Side-chain replacements in a minibinder against a DUF4440 protein

The target was a bacterial DUF4440 domain-containing protein with the sequence: MLKQIFLPIFLLLFLACEPQNLPPDPAKLKQEIFDAEAAFAEMAAEKGIAEAFYTFAAEDAVIKRENDTLIMGRVAIRQYYSAPFYQSAKVEWKPDFIKVSTHGDLAYTYGKFTWSSQDSTGKVNKIKGVFHTVWQRQADGNWKYVWD

The starting minibinder, of 79 residues, had the sequence: QSKLSDEQIRALVALVEQDKAVILKQDKEVTSYRVTLDGKIYFAARFADGGHYVWEKGQPIYAVADGKITLFKPDPGSR

Here is the predicted structure of the unmutated complex.
């Protein structure tokens, strides 16, 4: 009786120290993040930047903007992008680089973006830059950004 | 350089909160307004959580939240 009880406890501790599952396929994980970035960019083009940044944000996501301002939470991020400046401008991007953690729970991307807008004279203005974004897999399995 | 005084900004927010502005667009999270103050036309956005933007067409945008007035500045170095 007592030996059998101690043996299962020993075995459970040993098993708890070992991987229970094979690592996810790195190529599949990279494709998931590529698809998340593509869906994010597509929503920005079709429904506007505020809706896209809200939809793809984790609940506690943070973005860093002008003057090192941290905008915390998906509601505040939507409010930032609801400013009138963003209502008439369009943005496009694709990731140039994707890295996903071995366990498939965290990722980062960087790539180029282009903002396009039209001033009151009809002139098109373009602003280019680089994004770098951290993504986290949510409890439901979907990817959301946690940092941008 | 701000074109609006703090008093003007707070007056615009007050008109919005008192339902004395014309609704231009409304959804669950934000309502946009045209606001008349002292014979001049201004614009505002009001958020469900009580934050506001106020501005004059073609002029800097002011953010008003938690009693604080700040100048909104878009970040050209970010998407």
């Amino acid at each position: 009786m007592l030996k059998q009880i101690f043996l299962p406890i020993f075995l459970l501790l040993f098993l708890a120290c070992e991987p229970q599952n094979l690592p996810p396929d790195p190529a599949k994980l990279k494709q998931e993040i590529f698809d998340a970035e593509a869906a994010f960019a597509e929503m920005a083009a079709e429904k506007g930047i505020a809706e896209a940044f809200y939809t793809f944000a984790a609940e506690d996501a943070v973005i860093k903007r002008e003057n090192d301002t941290l905008i915390m939470g998906r509601v505040a991020i939507r409010q930032y992008y609801s400013a009138p400046f963003y209502q008439s401008a369009k943005v496009e991007w694709k990731p140039d680089f994707i890295k996903v953690s071995t366990h498939g729970d965290l990722a980062y991307t960087y790539g180029k973006f282009t903002w396009s807008s039209q001033d009151s004279t009809g002139k098109v203005n373009k602003i280019k830059g680089v994004f770098h974004t951290v993504w986290q897999r949510q409890a439901d399995g979907n990817w959301k950004y946690v940092w941008d | 350089q701000s074109k609006l005084s703090d008093e003007q900004i707070r007056a615009l927010v007050a008109l919005v909160e008192q339902d004395k502005a014309v609704i231009l667009k409304q959804d669950k999270e934000v309502t946009s307004y045209r606001v008349t103050l002292d014979g001049k036309i201004y614009f505002a956005a009001r958020f469900a959580d009580g934050g506001h933007y106020v501005w004059e067409k073609g002029q800097p945008i002011y953010a008003v939240a938690d009693g604080k007035i700040t100048l909104f500045k878009p970040d050209p170095g970010s998407r």

All structures and binding effects described here were computed rather than measured, and experiments might show otherwise.

In the first round, owing to Y53L, the predicted complex weakened greatly. Binder Tyr53, on the fourth strand, had packed against target Gln79 and Ala83 and hydrogen-bonded to the Gln79 backbone. Leucine offers neither the ring nor the hydroxyl, which may explain why the variant could not be placed reliably. The starting design remained the parent.

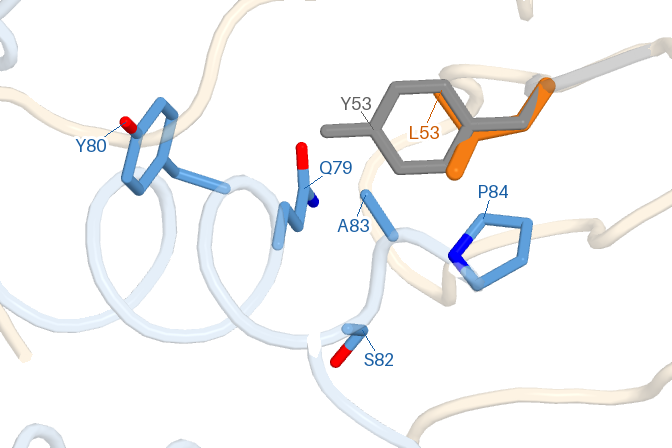
Y53L superposed on the parent near target Gln79, Tyr80 and Ala83, with the old side chain gray, the new one orange and target residues blue. Dashes in these pictures mark polar contacts in a single prediction; the text counts only contacts that most of the models share.

The R79P mutant was expected to bind far less avidly than the parent. Arg79, the binder's last residue, had formed salt bridges with target Glu37 and Asp148 while lying against Phe40, Phe53, Trp93, Phe113 and Phe131. It had also hydrogen-bonded to target Thr133 and, through its backbone, to Tyr81. Proline lacks the reach and charge that apparently suited this aromatic, acidic pocket, and no dependable binding mode emerged.

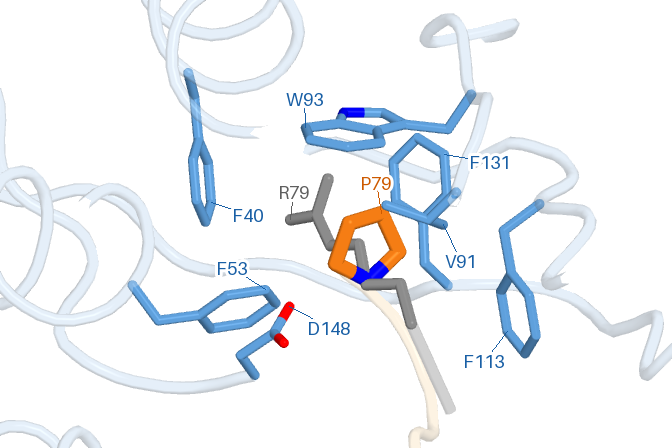
R79P among target Phe40, Phe53, Trp93, Phe113, Phe131 and Asp148.

When I61A was introduced into the parent, predicted binding improved. This binder loop position rested on target Pro84 both before and after the replacement, while binder Tyr53 gained contact with target Ser82. The smaller side chain may have let the binder settle more closely against the target helix. The variant became the parent.

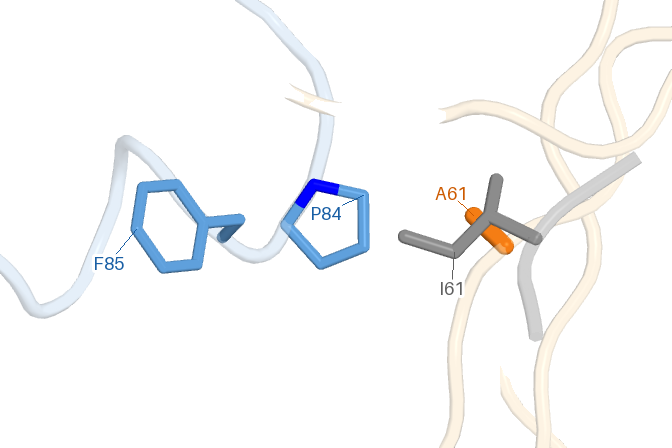
I61A beside target Pro84 and Phe85.

Owing to D75Y and R79L together, the modelled complex weakened sharply. Binder loop residue Asp75 had lain against target Arg65 and Glu66, with backbone-mediated hydrogen bonds to Glu66 and Tyr80. Tyrosine removed a negative charge close to that of Glu66, but leucine could not keep the salt bridges of binder Arg79, and the variant had no trustworthy placement. Loss of the arginine was a plausible cause, although the two replacements were not separated.

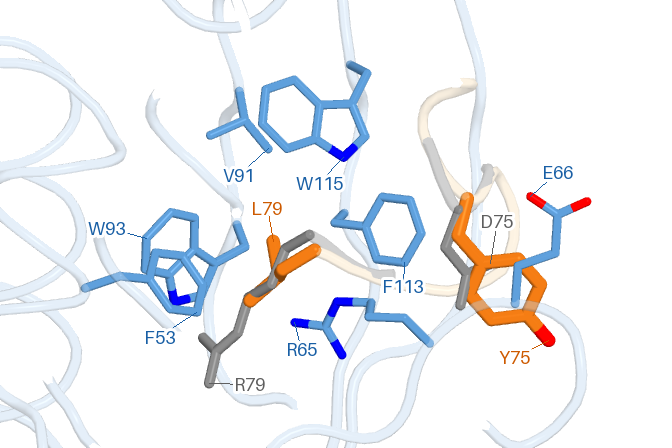
D75Y and R79L with target Phe53, Arg65, Glu66, Trp93, Phe113 and Trp115.

The A63V mutant was predicted to bind much as the parent did. Neither alanine nor valine at this site on the binder's fifth strand made lasting contact with the target, so the added bulk presumably had nothing to engage. The replacement was not kept.

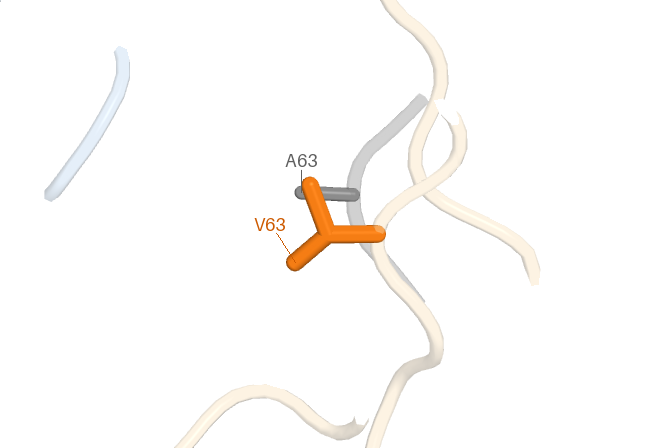
A63V, with no target residue near enough to be drawn.

When R79H was introduced, predicted binding was severely weakened. No reliable arrangement succeeded the one in which binder Arg79 had bridged target Glu37 and Asp148. Histidine is aromatic and can form hydrogen bonds, but it is shorter than arginine and mostly uncharged at neutral pH. Together with the proline and leucine variants, this suggested that the pocket favored a long, positive side chain.

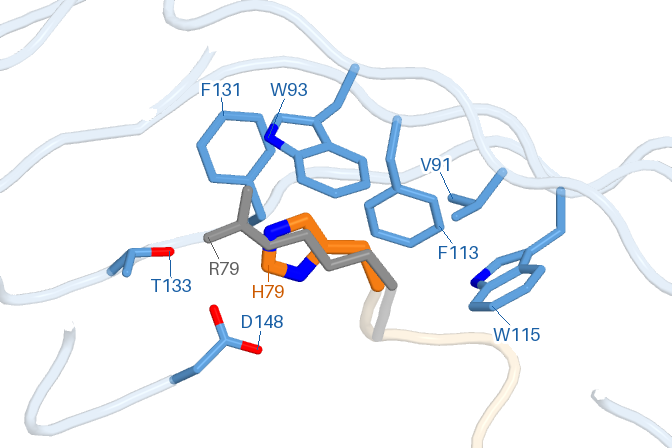
R79H among target Trp93, Phe113, Phe131, Thr133 and Asp148.

Owing to A45I, the computed complex strengthened. Ala45, on the binder's third strand, had made no persistent contact, whereas isoleucine just reached target Ser82 and Gln87. A β-branched residue suits a strand and may have filled spare space, though such faint contacts hardly explained the gain alone. A45I was carried forward with I61A.

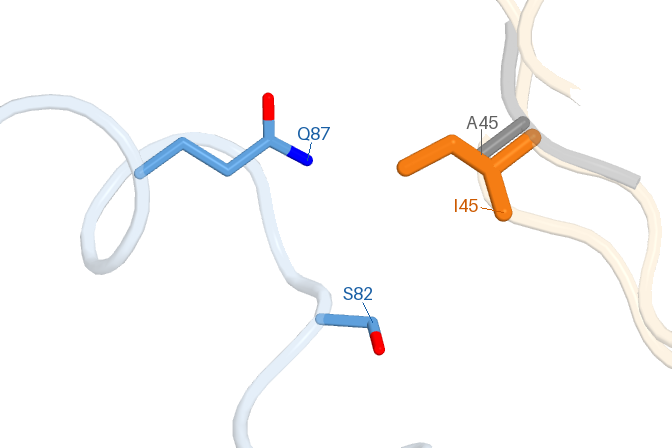
A45I near target Ser82 and Gln87.

The mutant carrying W55L and G77W was expected to bind far less avidly than the parent. On the binder's fourth strand, Leu55 still met target Pro84 as tryptophan had, and loop residue Trp77, like glycine, only grazed target Phe113 and Val130. Elsewhere, binder Tyr53 lost its packing against target Gln79, and binder Pro74 and Asp75 lost contacts with target Tyr86. Binder Ile45 and Tyr53 now met target Pro84, and binder Ser78 hydrogen-bonded to target Arg65, evidently without compensating. Neither replacement could be blamed individually.

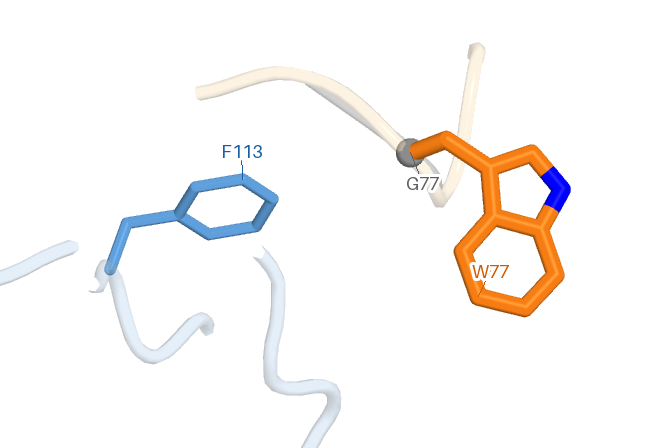
G77W beside target Phe113.

When V30Q and G51S were introduced together, modelled binding improved. Val30, on the binder's second strand, had only brushed target Ser82, but the longer, polar glutamine hydrogen-bonded to it and lay against target Arg78. Ser51, on the fourth strand, lightly touched target Gln79, where glycine had made no stable contact. Binder Asp27 gained a salt bridge with Arg78, and binder Glu29 and Ile45 settled against target Val75 and Ser82, respectively, although binder Asp49 lost its hydrogen bond to Gln79. Broader engagement of this helix probably underlay the gain, which belonged to the pair, and both replacements entered the parent.

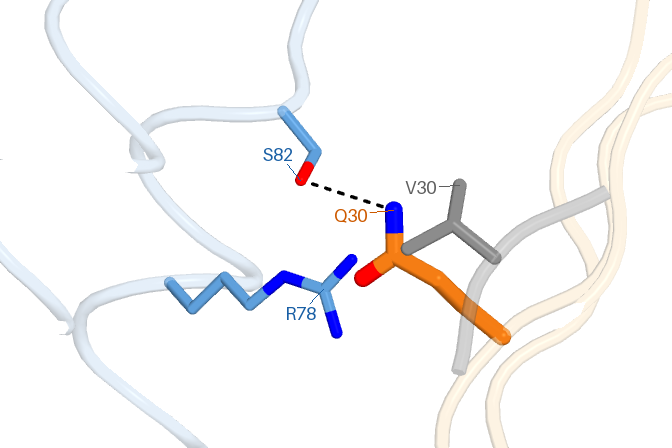
V30Q with target Arg78 and Ser82.

The G77Y mutant was predicted to bind about as well as the new parent. Tyrosine in this binder loop, like glycine, merely skimmed target Phe113 and Val130, and it was not retained. This tolerance of a ring hinted that W55L had contributed to the earlier loss, but tryptophan is larger than tyrosine and the parent had since changed.

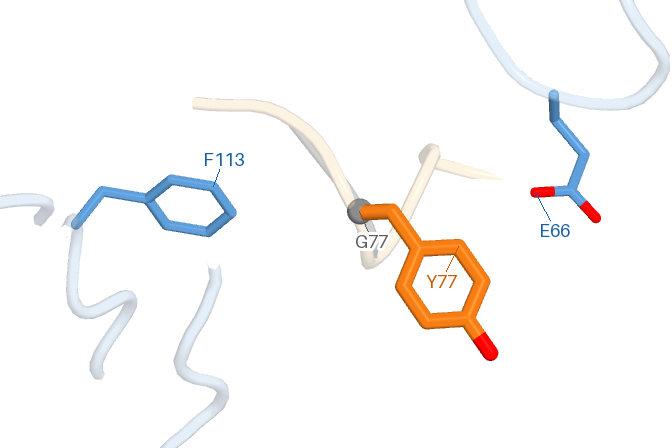
G77Y near target Glu66 and Phe113.

Owing to F47E and F72L, the predicted complex weakened greatly. Binder Phe47, on the third strand, had covered target Gln79 and Ser82, and binder loop residue Phe72 had nestled against target Tyr80, Ala83 and Tyr86. In the variant the binder shifted, bringing Glu47 to target Met72 and Leu72 to target Thr69, Ile71 and Tyr80. Binder Asp27 lost its salt bridge with target Arg78 and approached the like charge of target Glu59. The two rings may have held the binder in register, though this round did not distinguish their roles.

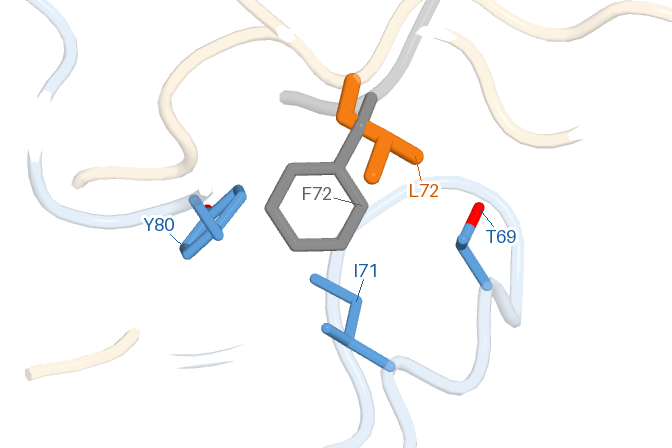
F72L near target Thr69, Ile71 and Tyr80, with the parent superposed on the variant.

When F72I was introduced alone, predicted binding was weakened. Isoleucine kept only a marginal contact with target Ala83 and no longer packed against Tyr80 or Tyr86. Hydrogen bonds from binder Asp75 to target Tyr80 and from binder Ser78 to target Arg65 also disappeared. Hydrophobicity alone seemed insufficient without the reach and flat face of a ring.

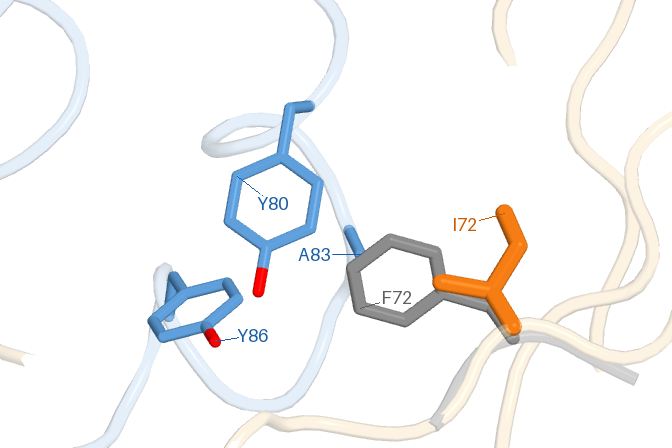
F72I with target Tyr80, Ala83 and Tyr86.

The E29D mutant was expected to bind much like the parent. Binder loop residue Glu29 had hydrogen-bonded to target Tyr54, touched Val75 and formed a salt bridge with Arg78. The shorter aspartate kept only the salt bridge, suggesting that the other contacts were dispensable. The parent was unchanged.

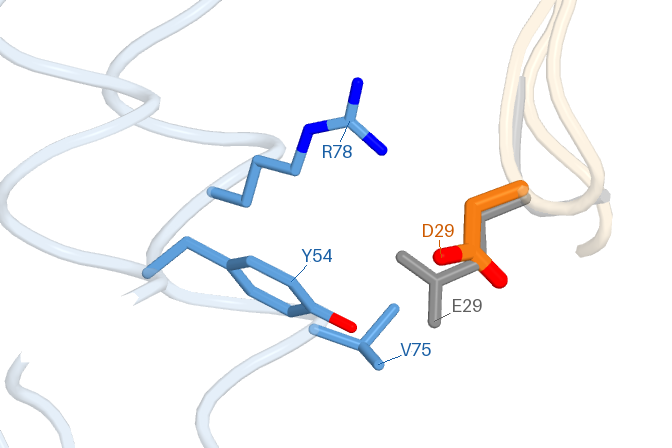
E29D with target Tyr54, Val75 and Arg78.

With E29Q, the modelled complex stayed about as strong as before. Glutamine preserved the contacts with target Tyr54 and Val75 and exchanged the Arg78 salt bridge for a hydrogen bond. Charge therefore seemed unnecessary at this binder position, where all three residues kept some polar link to Arg78. Glu29 was retained.

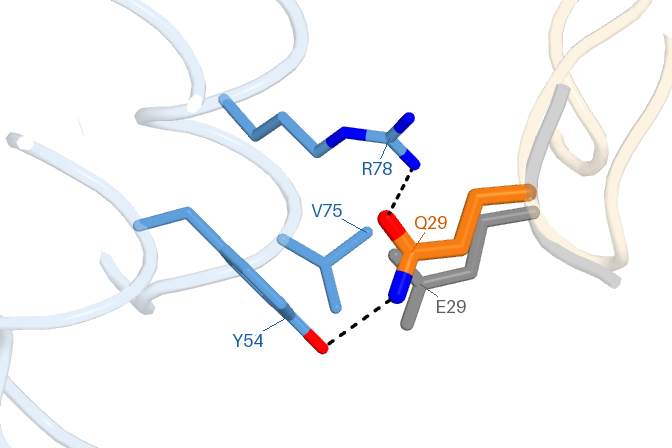
E29Q with target Tyr54, Val75 and Arg78.

When F72Y was introduced, computed binding was weakened. Tyrosine kept the packing against target Tyr80, Ala83 and Tyr86 and added a hydrogen bond to the Tyr80 backbone. Binder Ser51 gained a hydrogen bond to target Gln79, while binder Ser78 lost its bond to target Arg65. These contacts did not clearly explain the result, although stripping water from the hydroxyl may have cost more than its new bond returned.

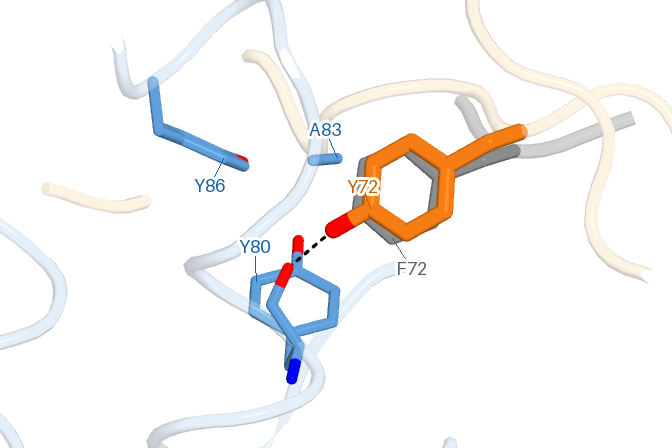
F72Y with target Tyr80, Ala83 and Tyr86.

The F47M mutant was predicted to bind far less avidly than the parent. Binder Phe47 had rested on target Gln79 and Ser82, whereas the methionine variant found no credible position on the target. A flexible hydrophobic chain apparently could not substitute for the rigid ring, whether against the helix or within the binder's own fold.

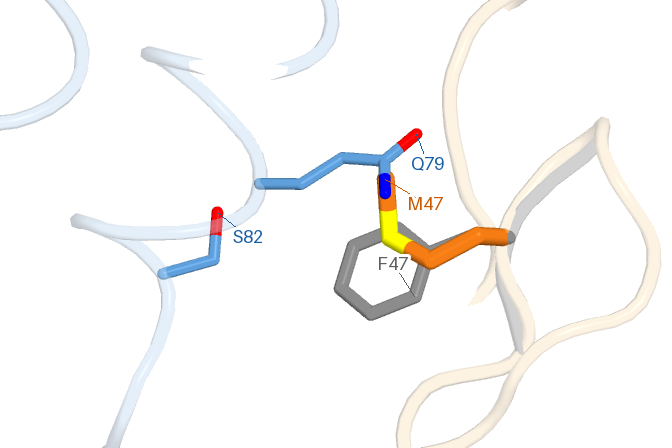
F47M superposed on the parent near target Gln79 and Ser82.

The best design carried V30Q, A45I, G51S and I61A. It was predicted to bind far better than the starting design, through a confidently modelled interface, and had the sequence: QSKLSDEQIRALVALVEQDKAVILKQDKEQTSYRVTLDGKIYFAIRFADGSHYVWEKGQPAYAVADGKITLFKPDPGSR

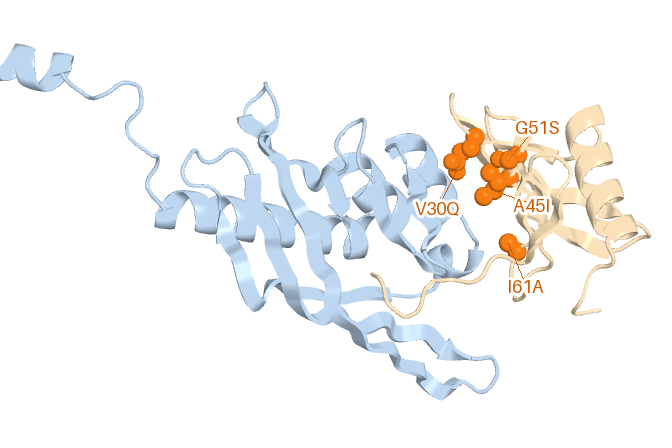
The whole final complex, with the target pale blue, the binder pale orange and side chains differing from the start as orange spheres.

Overall, the predictions favored a binder that placed Arg79 in the target's aromatic pocket, paired with Glu37 and Asp148, and presented Phe47, Tyr53 and Phe72 to the target surface from Gln79 to Tyr86. Around these anchors they favored a small residue at binder position 61, isoleucine at 45, and Gln30 together with Ser51, accompanied by polar contacts to target Arg78 and Ser82. Binder positions 29 and 63 accepted the conservative replacements tried, and 77 accepted tyrosine, all without benefit. The predictions argued against shorter, uncharged residues at binder position 79, loss of the ring at 47, 53 or 72, an added hydroxyl at 72, and the combination of W55L with G77W.